Target: Cro/Cl family transcriptional regulator from Asticcacaulis (possibly one domain of it): MAYDETTPNPVDLHVGLRVRARRKSLGLSQDALAKSIGLTFQQVQKYERGANRISASMLWAIGKALDVPVVYFFSGYAEGDAQVFGEPSAEQSIGSFLTSAEGQELAASFPRIRGPRQRRKILELVKAMAEDAE

Starting nanobody, numbered sequentially along the chain: QVQLVESGGGLVQAGASLRLSCAASGSISIDENSAMGWYRQAPGKQRELVAAIILYNDETNYADSVKGRFTISRDRAKNMVYLQMNSLKPEDTAVYYCNFELVLGLILFNSWGQGTQVTVSS

Predicted starting complex, target first:
Amino acid sequence: MAYDETTPNPVDLHVGLRVRARRKSLGLSQDALAKSIGLTFQQVQKYERGANRISASMLWAIGKALDVPVVYFFSGYAEGDAQVFGEPSAEQSIGSFLTSAEGQELAASFPRIRGPRQRRKILELVKAMAEDAE
Amino acid sequence: QVQLVESGGGLVQAGASLRLSCAASGSISIDENSAMGWYRQAPGKQRELVAAIILYNDETNYADSVKGRFTISRDRAKNMVYLQMNSLKPEDTAVYYCNFELVLGLILFNSWGQGTQVTVSS
């Protein structure tokens, strides 16, 4: 693989765009992010444009400052082998549920039920209804 | 479950414009942890982010390659997200995918549309 220092690596370009996206979602300026992680505004700008590679330790710090897991910065990135990503899994099914309106309402409401016995009874009902549908 | 349907692709000449639409069905969380956007993938290349919009505050983010030419926007009432693509170039040829993402604590979830083809001839 030939490295071309004048052409940013596609992974670094993607990660940079993800940093920018999350920073903007939190309403933070580049300067505010830079201050929170001990960098200059110019260094953050270079990261966001993919001009500088981000070390693993720095990416971890950025993730903590932006309140996202490190995997956030790689999400959406795919290379040209679509067959590798074709099969749904149990994790993908849970993810689809949690992105649905019903899933989000349940995720927000269920922990607010303060009694563990009450939460268990609801869980048992859900399981029973799911088994009956089979 | 959020389901996404893209439309508006087609074959156009260089310099032309197209407007892509993405209809989202289902209830969508509106906070700083959710976003919609457009990705594109040309044959044999990596899928790349083109533009994103934060549903909470309408902040936008663009790849440098399209900044100034493409505009992402949305219609809150219709649950629609649009990508206005101006001054199209042959290198913009790709399948364009609509995306919805949600950050839920330490978990990141995505929903993807099936894609719409955009072809720009010289």

The structures are models, and whether a mutation strengthens, weakens or leaves binding alone is likewise computed, not measured.

### Mutant 1: N33Y + L102Y

The starting nanobody is the first reference. In it, Asn33 (CDR1) hydrogen-bonds to the target's Arg22, and Leu102 (CDR3) sits against target residues Thr99 and Gln104. Both become Tyr.

Computed binding goes down sharply, so the reference stays. The model gives no reliable placement for either Tyr. Two bulky rings may be hard to fit where smaller side chains sat, but the pair doesn't show which one does the harm.

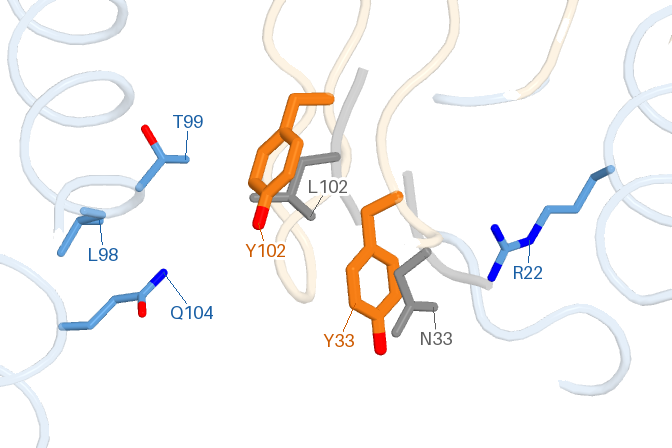
Close-up of N33Y and L102Y near target residues Arg22, Leu98, Thr99 and Gln104, with the old side chains gray, the new ones orange and the target blue. Here and below, any dashes link polar atoms that lie close in one sampled model; the text goes by what most predictions agree on, which may be fewer bonds.

### Mutant 2: V103H

Val103, in CDR3, makes nonpolar contact with the target's Val68 and Tyr72. This mutation puts a larger, more polar His there.

The mutant ranks worse than the reference, which is kept. His103 has no trustworthy modelled position, so its contacts can't be read. A likely reason is that His suits the nonpolar Val68 less well than Val does.

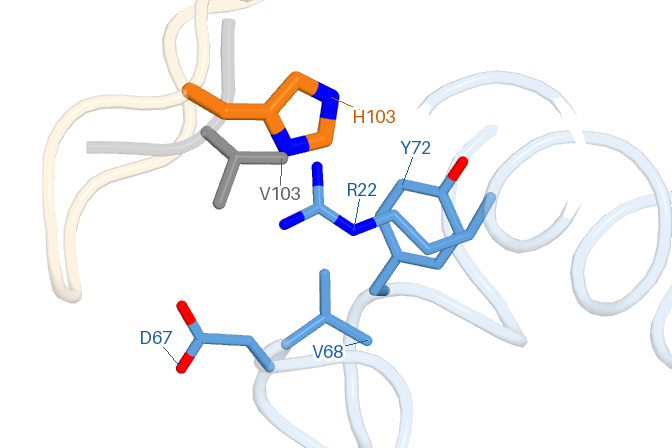
V103H laid onto the earlier design's pose, with target residues Arg22, Asp67, Val68 and Tyr72.

### Mutant 3: F109S

Phe109 (CDR3) lies against Gly95, Leu98 and Thr99 of the target. Ser removes the whole aromatic ring.

Predicted affinity is essentially unchanged, and the reference stays in place. The Ser109 side chain now hydrogen-bonds to the backbone of the target's Gly95, while the binder's Glu32 loses its contact with Leu26. The new polar contact may roughly offset the lost aromatic surface.

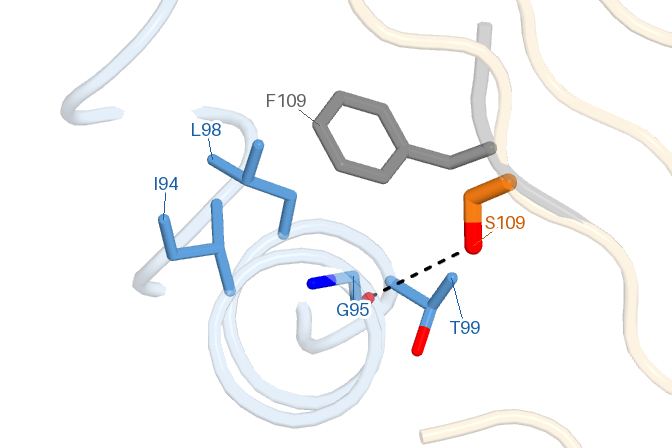
Close-up of F109S beside target residues Ile94, Gly95, Leu98 and Thr99.

### Mutant 4: L102W + G105V

Leu102 comes up again, this time changing to Trp; in the reference it touches the target's Thr99 and Gln104. The second mutation, also in CDR3, gives Gly105 a side chain. Gly105 has only marginal contact with the target's Pro69.

This mutant is expected to reduce affinity by a wide margin, and the reference is retained. Neither new residue is placed with confidence. Both mutations add bulk, which may be poorly accommodated, but their effects can't be separated.

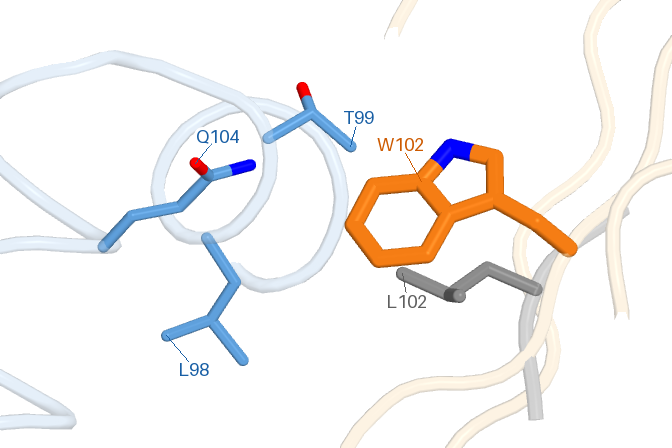
Close-up of L102W near target residues Leu98, Thr99 and Gln104.

### Mutant 5: I28F + L108I

Ile28, in CDR1, has no lasting contact with the target. Leu108, in CDR3, rests against the target's Tyr72 and Ser75. The mutations enlarge the first side chain and swap the second for its isomer.

The modelled interface improves, and this double mutant becomes the reference. Ile108 keeps both contacts and adds the target's Pro69; Phe28 still touches nothing steadily. The extra nonpolar contact at 108 is a plausible source of the gain, though a share from Phe28 can't be excluded.

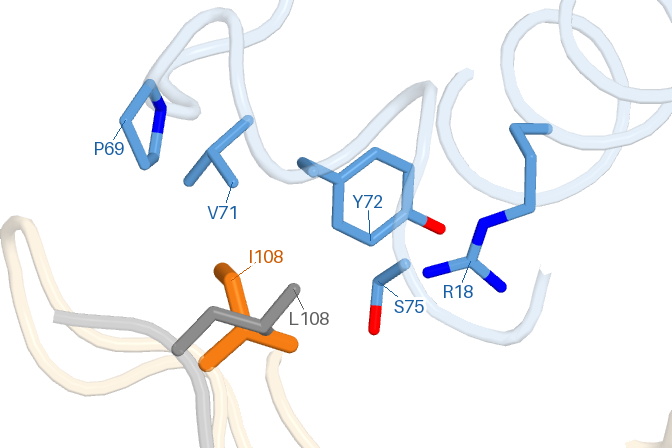
Close-up of L108I with target residues Arg18, Pro69, Val71, Tyr72 and Ser75.

### Mutant 6: G105L + I108L

Here Ile108, which contacts the target's Pro69, Tyr72 and Ser75, goes back to Leu. Gly105, still only grazing Pro69, becomes Leu as well.

Predicted affinity decreases, leaving the reference as it was. Leu108 holds on to Tyr72 alone, Leu105 makes just a slight contact with the target's Ala107, and the binder's Gln46 lets go of the target's Pro10. The thinner contact at 108 probably contributes, but Leu105 may matter too.

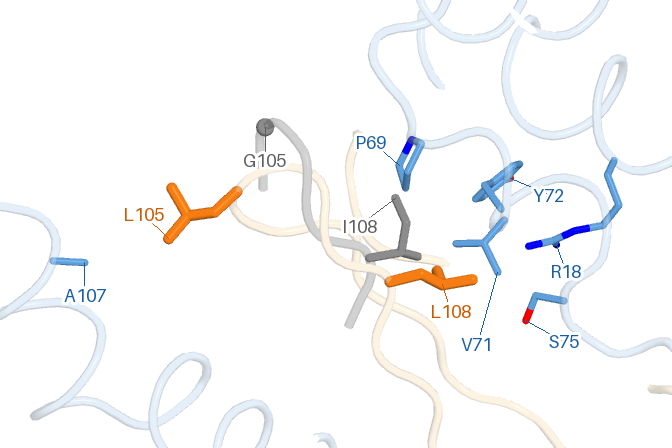
Close-up of G105L and I108L near target residues Arg18, Pro69, Val71, Tyr72, Ser75 and Ala107.

### Mutant 7: N33D + F109Y

Asn33 still hydrogen-bonds to the target's Arg22, and Phe109 touches Gly95, Leu98 and Thr99. The mutations swap Asn for a negatively charged Asp and add a hydroxyl to the aromatic ring.

The mutant ranks much worse, and the reference is not replaced. An acid near Arg22 sounds attractive on charge alone, yet neither new side chain has a dependable pose, so the contacts don't explain the drop or assign it to one mutation.

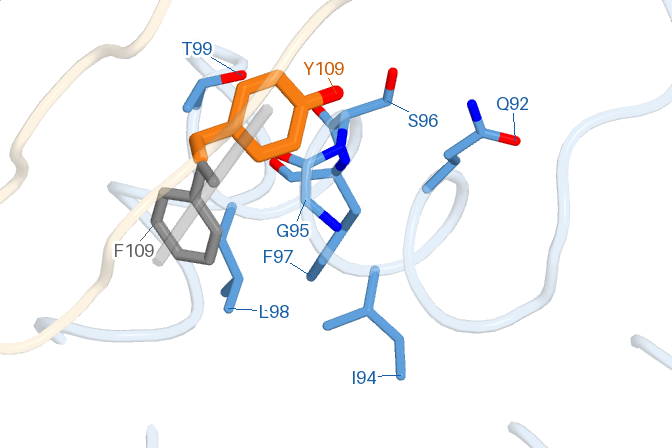
F109Y laid onto the earlier design's pose, with target residues Gln92, Ile94, Gly95, Ser96, Phe97, Leu98 and Thr99.

### Mutant 8: N61S + L104R

Asn61, in CDR2, hydrogen-bonds through its side chain to the backbone of the target's Leu17 and lies against Arg20 and Ala21. Leu104, in CDR3, has only a faint contact with the target's Leu98. They become Ser and Arg.

Computed binding goes up, so both mutations carry forward in a new reference. Ser61 keeps Arg20 and Ala21 but loses the Leu17 bond, Arg104 finds no steady partner, and the binder's Tyr62 loses its backbone hydrogen bond to Arg20. These contacts don't account for the gain, and the two mutations remain unseparated.

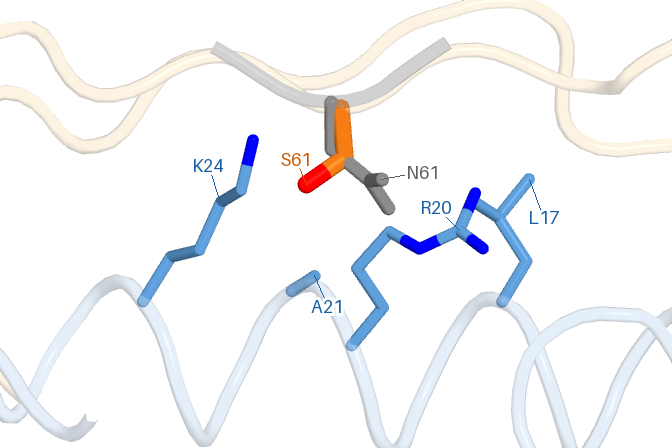
Close-up of N61S beside target residues Leu17, Arg20, Ala21 and Lys24.

### Mutant 9: N33D + V103M

Asp33 is tried again, now alongside Met103. In the reference, Asn33 bonds to the target's Arg22 and Val103 lies against Tyr72.

This mutant is expected to reduce affinity strongly; the reference carries on. Neither replacement has a clear modelled pose. Met is longer than Val and may fit less well, but the result can't be divided between the two positions.

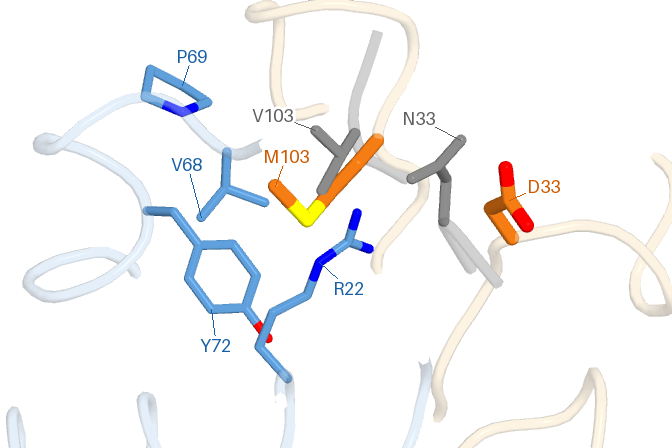
N33D and V103M laid onto the earlier design's pose, with target residues Arg22, Val68, Pro69 and Tyr72.

### Mutant 10: F109L + N110V

Two CDR3 neighbors change. Phe109 touches the target's Leu98 and Thr99, while Asn110 hydrogen-bonds to Ser75.

The modelled interface deteriorates, and the reference survives. Leu109 meets Gly95 and Thr99, Val110 has only a slight contact with Ser75, and the binder's Ser61 loses Ala21. Val has no polar side-chain group to replace the Asn bond, which may be part of the cost, although Leu109 changes at the same time.

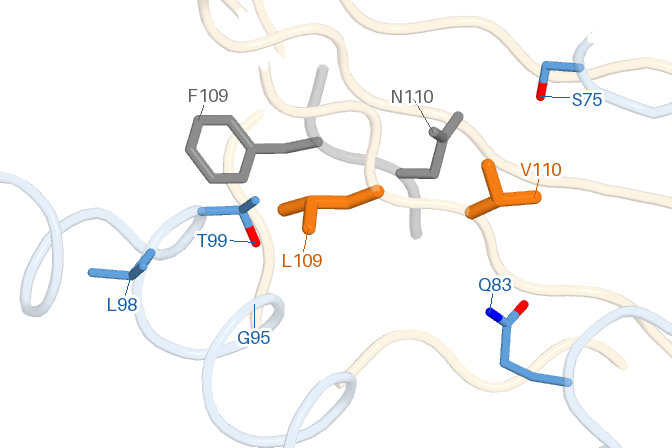
Close-up of F109L and N110V near target residues Ser75, Gln83, Gly95, Leu98 and Thr99.

### Mutant 11: E59Q

Glu59, in CDR2, lies against the target's Lys24. Gln is nearly the same size but carries no charge.

Predicted affinity decreases by a large margin, and Glu59 stays in the reference. Gln59 has no reliable placement. Because the mutation changes charge far more than size, the likely loss is the attraction between Glu59 and the positively charged Lys24.

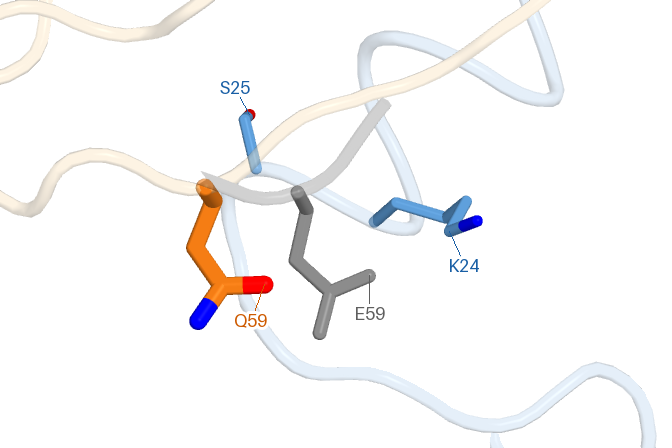
Close-up of E59Q with target residues Lys24 and Ser25.

### Mutant 12: E32D

Glu32, in CDR1, makes backbone hydrogen bonds to the target's Arg22 and Ser25, and it also contacts Leu26. Asp keeps the charge on a shorter side chain.

The mutant ranks worse, so the reference holds. Asp32 is left with only a slight contact with Arg22. The shorter side chain probably reaches Leu26 less well, and the backbone bonds disappear along with that contact.

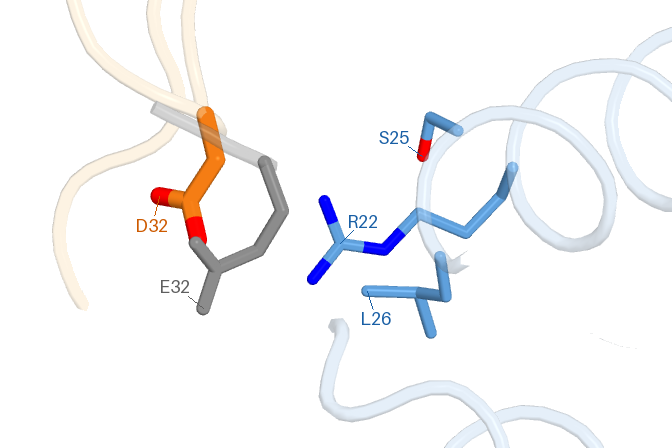
Close-up of E32D near target residues Arg22, Ser25 and Leu26.

### Mutant 13: E32D + F109V

The same Asp32 is now paired with Val109. The reference has Glu32 on the target's Arg22, Ser25 and Leu26, and Phe109 on Leu98 and Thr99.

Computed binding goes down, and neither mutation is adopted. Asp32 has no lasting contact, and Val109 touches only Gly95. Elsewhere the binder gains Tyr39 against the target's His14, a Glu101 hydrogen bond to Ser75, and Ile107 against Leu98. Those gains evidently don't compensate; less contact from two shorter side chains is a reasonable explanation.

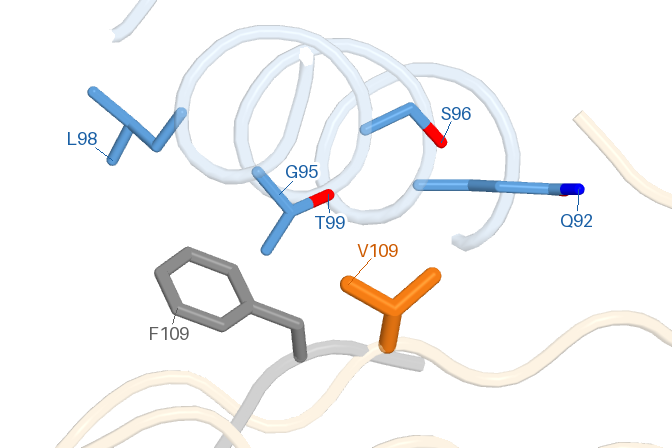
Close-up of F109V with target residues Gln92, Gly95, Ser96, Leu98 and Thr99.

### Mutant 14: I54L + E59V

Both positions are in CDR2. Ile54 sits against the target's Ser25, and Glu59 against Lys24.

The mutant ranks far worse, leaving the reference untouched. Neither Leu54 nor Val59 is confidently placed. Val can't offer Lys24 a negative charge, which probably hurts, but the part played by Leu54 is unknown.

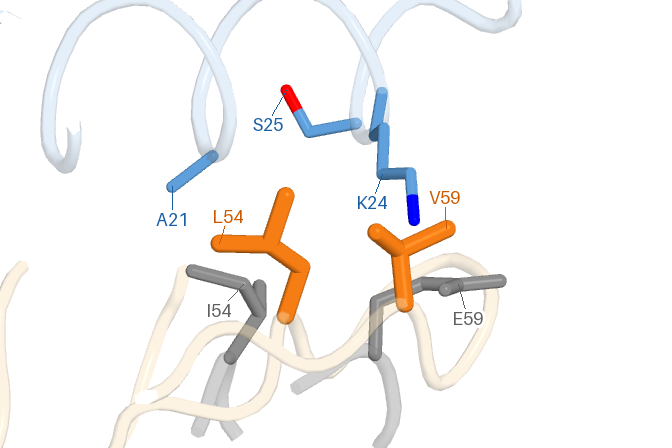
Close-up of I54L and E59V near target residues Ala21, Lys24 and Ser25.

### Mutant 15: T60N + F109Y

Thr60, in CDR2, makes a backbone hydrogen bond to the target's Lys24. Phe109 touches Leu98 and Thr99. They become Asn and Tyr.

The modelled interface deteriorates, and the reference remains. Yet Asn60 keeps the Lys24 bond, and Tyr109 touches Gly95 as well as Leu98 and Thr99. The visible loss is elsewhere: the binder's Arg47 gives up its backbone-to-backbone hydrogen bond with the target's Ala78. That may contribute, but the contacts at the mutated positions don't explain the result.

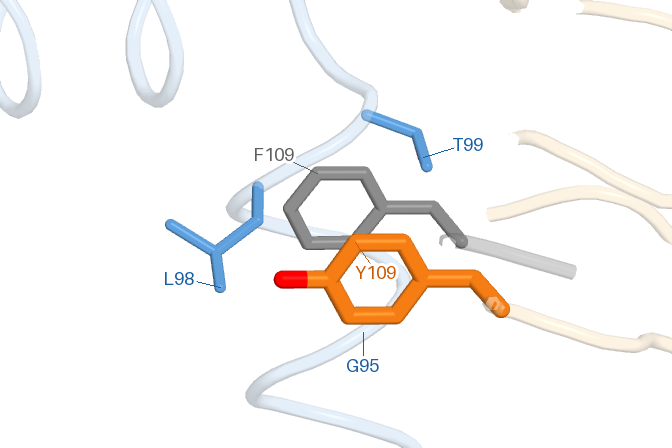
Close-up of F109Y beside target residues Gly95, Leu98 and Thr99.

### Mutant 16: I54S

Ile54 changes alone this time. It lies against the target's Ser25, and the mutation replaces a greasy side chain with a small polar one.

The mutation is expected to enhance affinity, and Ser54 enters the reference. It still touches Ser25, and the binder's Asn57 now reaches Ser25 too. A small, polar residue probably suits this polar neighbor better than Ile does.

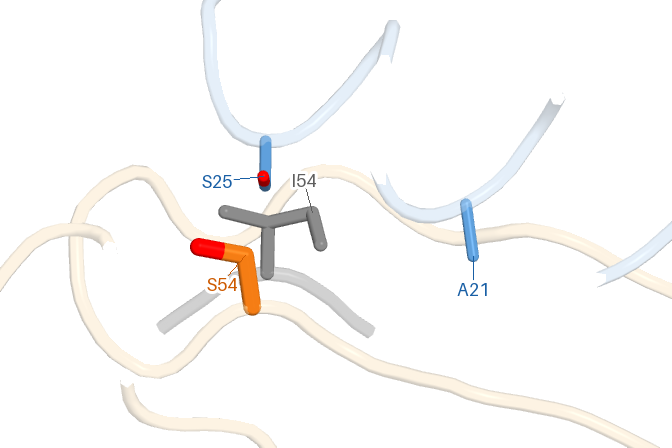
Close-up of I54S near target residues Ala21 and Ser25.

### Mutant 17: L102E + F109M

Leu102 contacts the target's Thr99, and Phe109 contacts Gly95, Leu98 and Thr99. The mutations bring in a charged Glu and a flexible Met.

Predicted affinity decreases, and the reference stands. Glu102 makes no steady contact, Met109 shifts to Ser96, and the binder's Gln46 loses the target's Glu79. Glu may be too polar to replace Leu's nonpolar contact, though Met109 could share the blame.

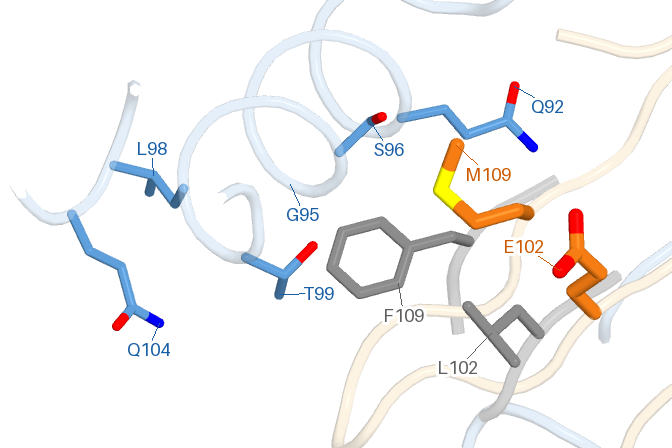
Close-up of L102E and F109M with target residues Gln92, Gly95, Ser96, Leu98, Thr99 and Gln104.

### Where the design ends up

The best design carries I28F + L108I + N61S + L104R + I54S, and its predicted affinity is far above that of the starting nanobody.

Final nanobody: QVQLVESGGGLVQAGASLRLSCAASGSFSIDENSAMGWYRQAPGKQRELVAAISLYNDETSYADSVKGRFTISRDRAKNMVYLQMNSLKPEDTAVYYCNFELVRGLIIFNSWGQGTQVTVSS

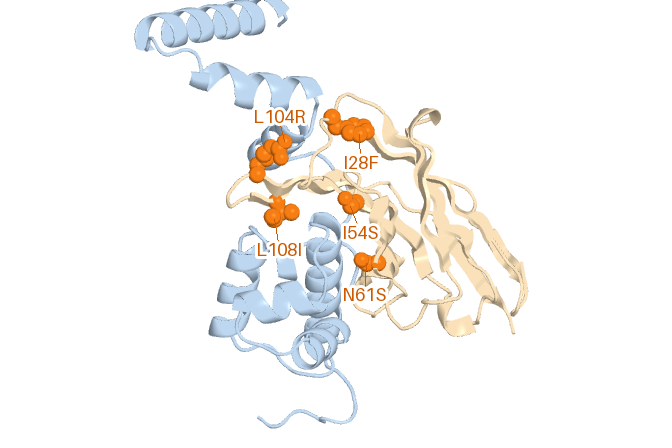
The whole final complex, with the target pale blue, the binder pale orange and the side chains that differ from the start shown as orange spheres.

### What this target wants from a binder

The predictions favor an acidic residue facing the target's Lys24: Glu59 is the clearest case, since losing only its charge is costly. At position 32, Glu is favored over the shorter Asp. Binder residues Glu101 and Asp64 also form modelled salt bridges with target arginines, but neither was varied.

Small and polar works at 54, where Ser beats Ile beside the target's Ser25. Asn33 is best left alone near Arg22, with the caution that Tyr and Asp were only tried in pairs. Asn110 deserves similar care.

In CDR3, keep medium-sized nonpolar side chains at 102, 103 and 108. His103 fails by itself; the evidence at 102 and for Ile108 comes from combinations. Avoid adding bulk at Gly105, again with that doubt. Phe109 is less decisive: Ser alone is neutral, while Tyr, Leu, Val and Met appear only in losing pairs.

Ser61 and Arg104 improve the prediction together, so neither earns the credit alone. In the final model Arg104 does hydrogen-bond to the target's Gln104, a contact absent when the mutation first appears.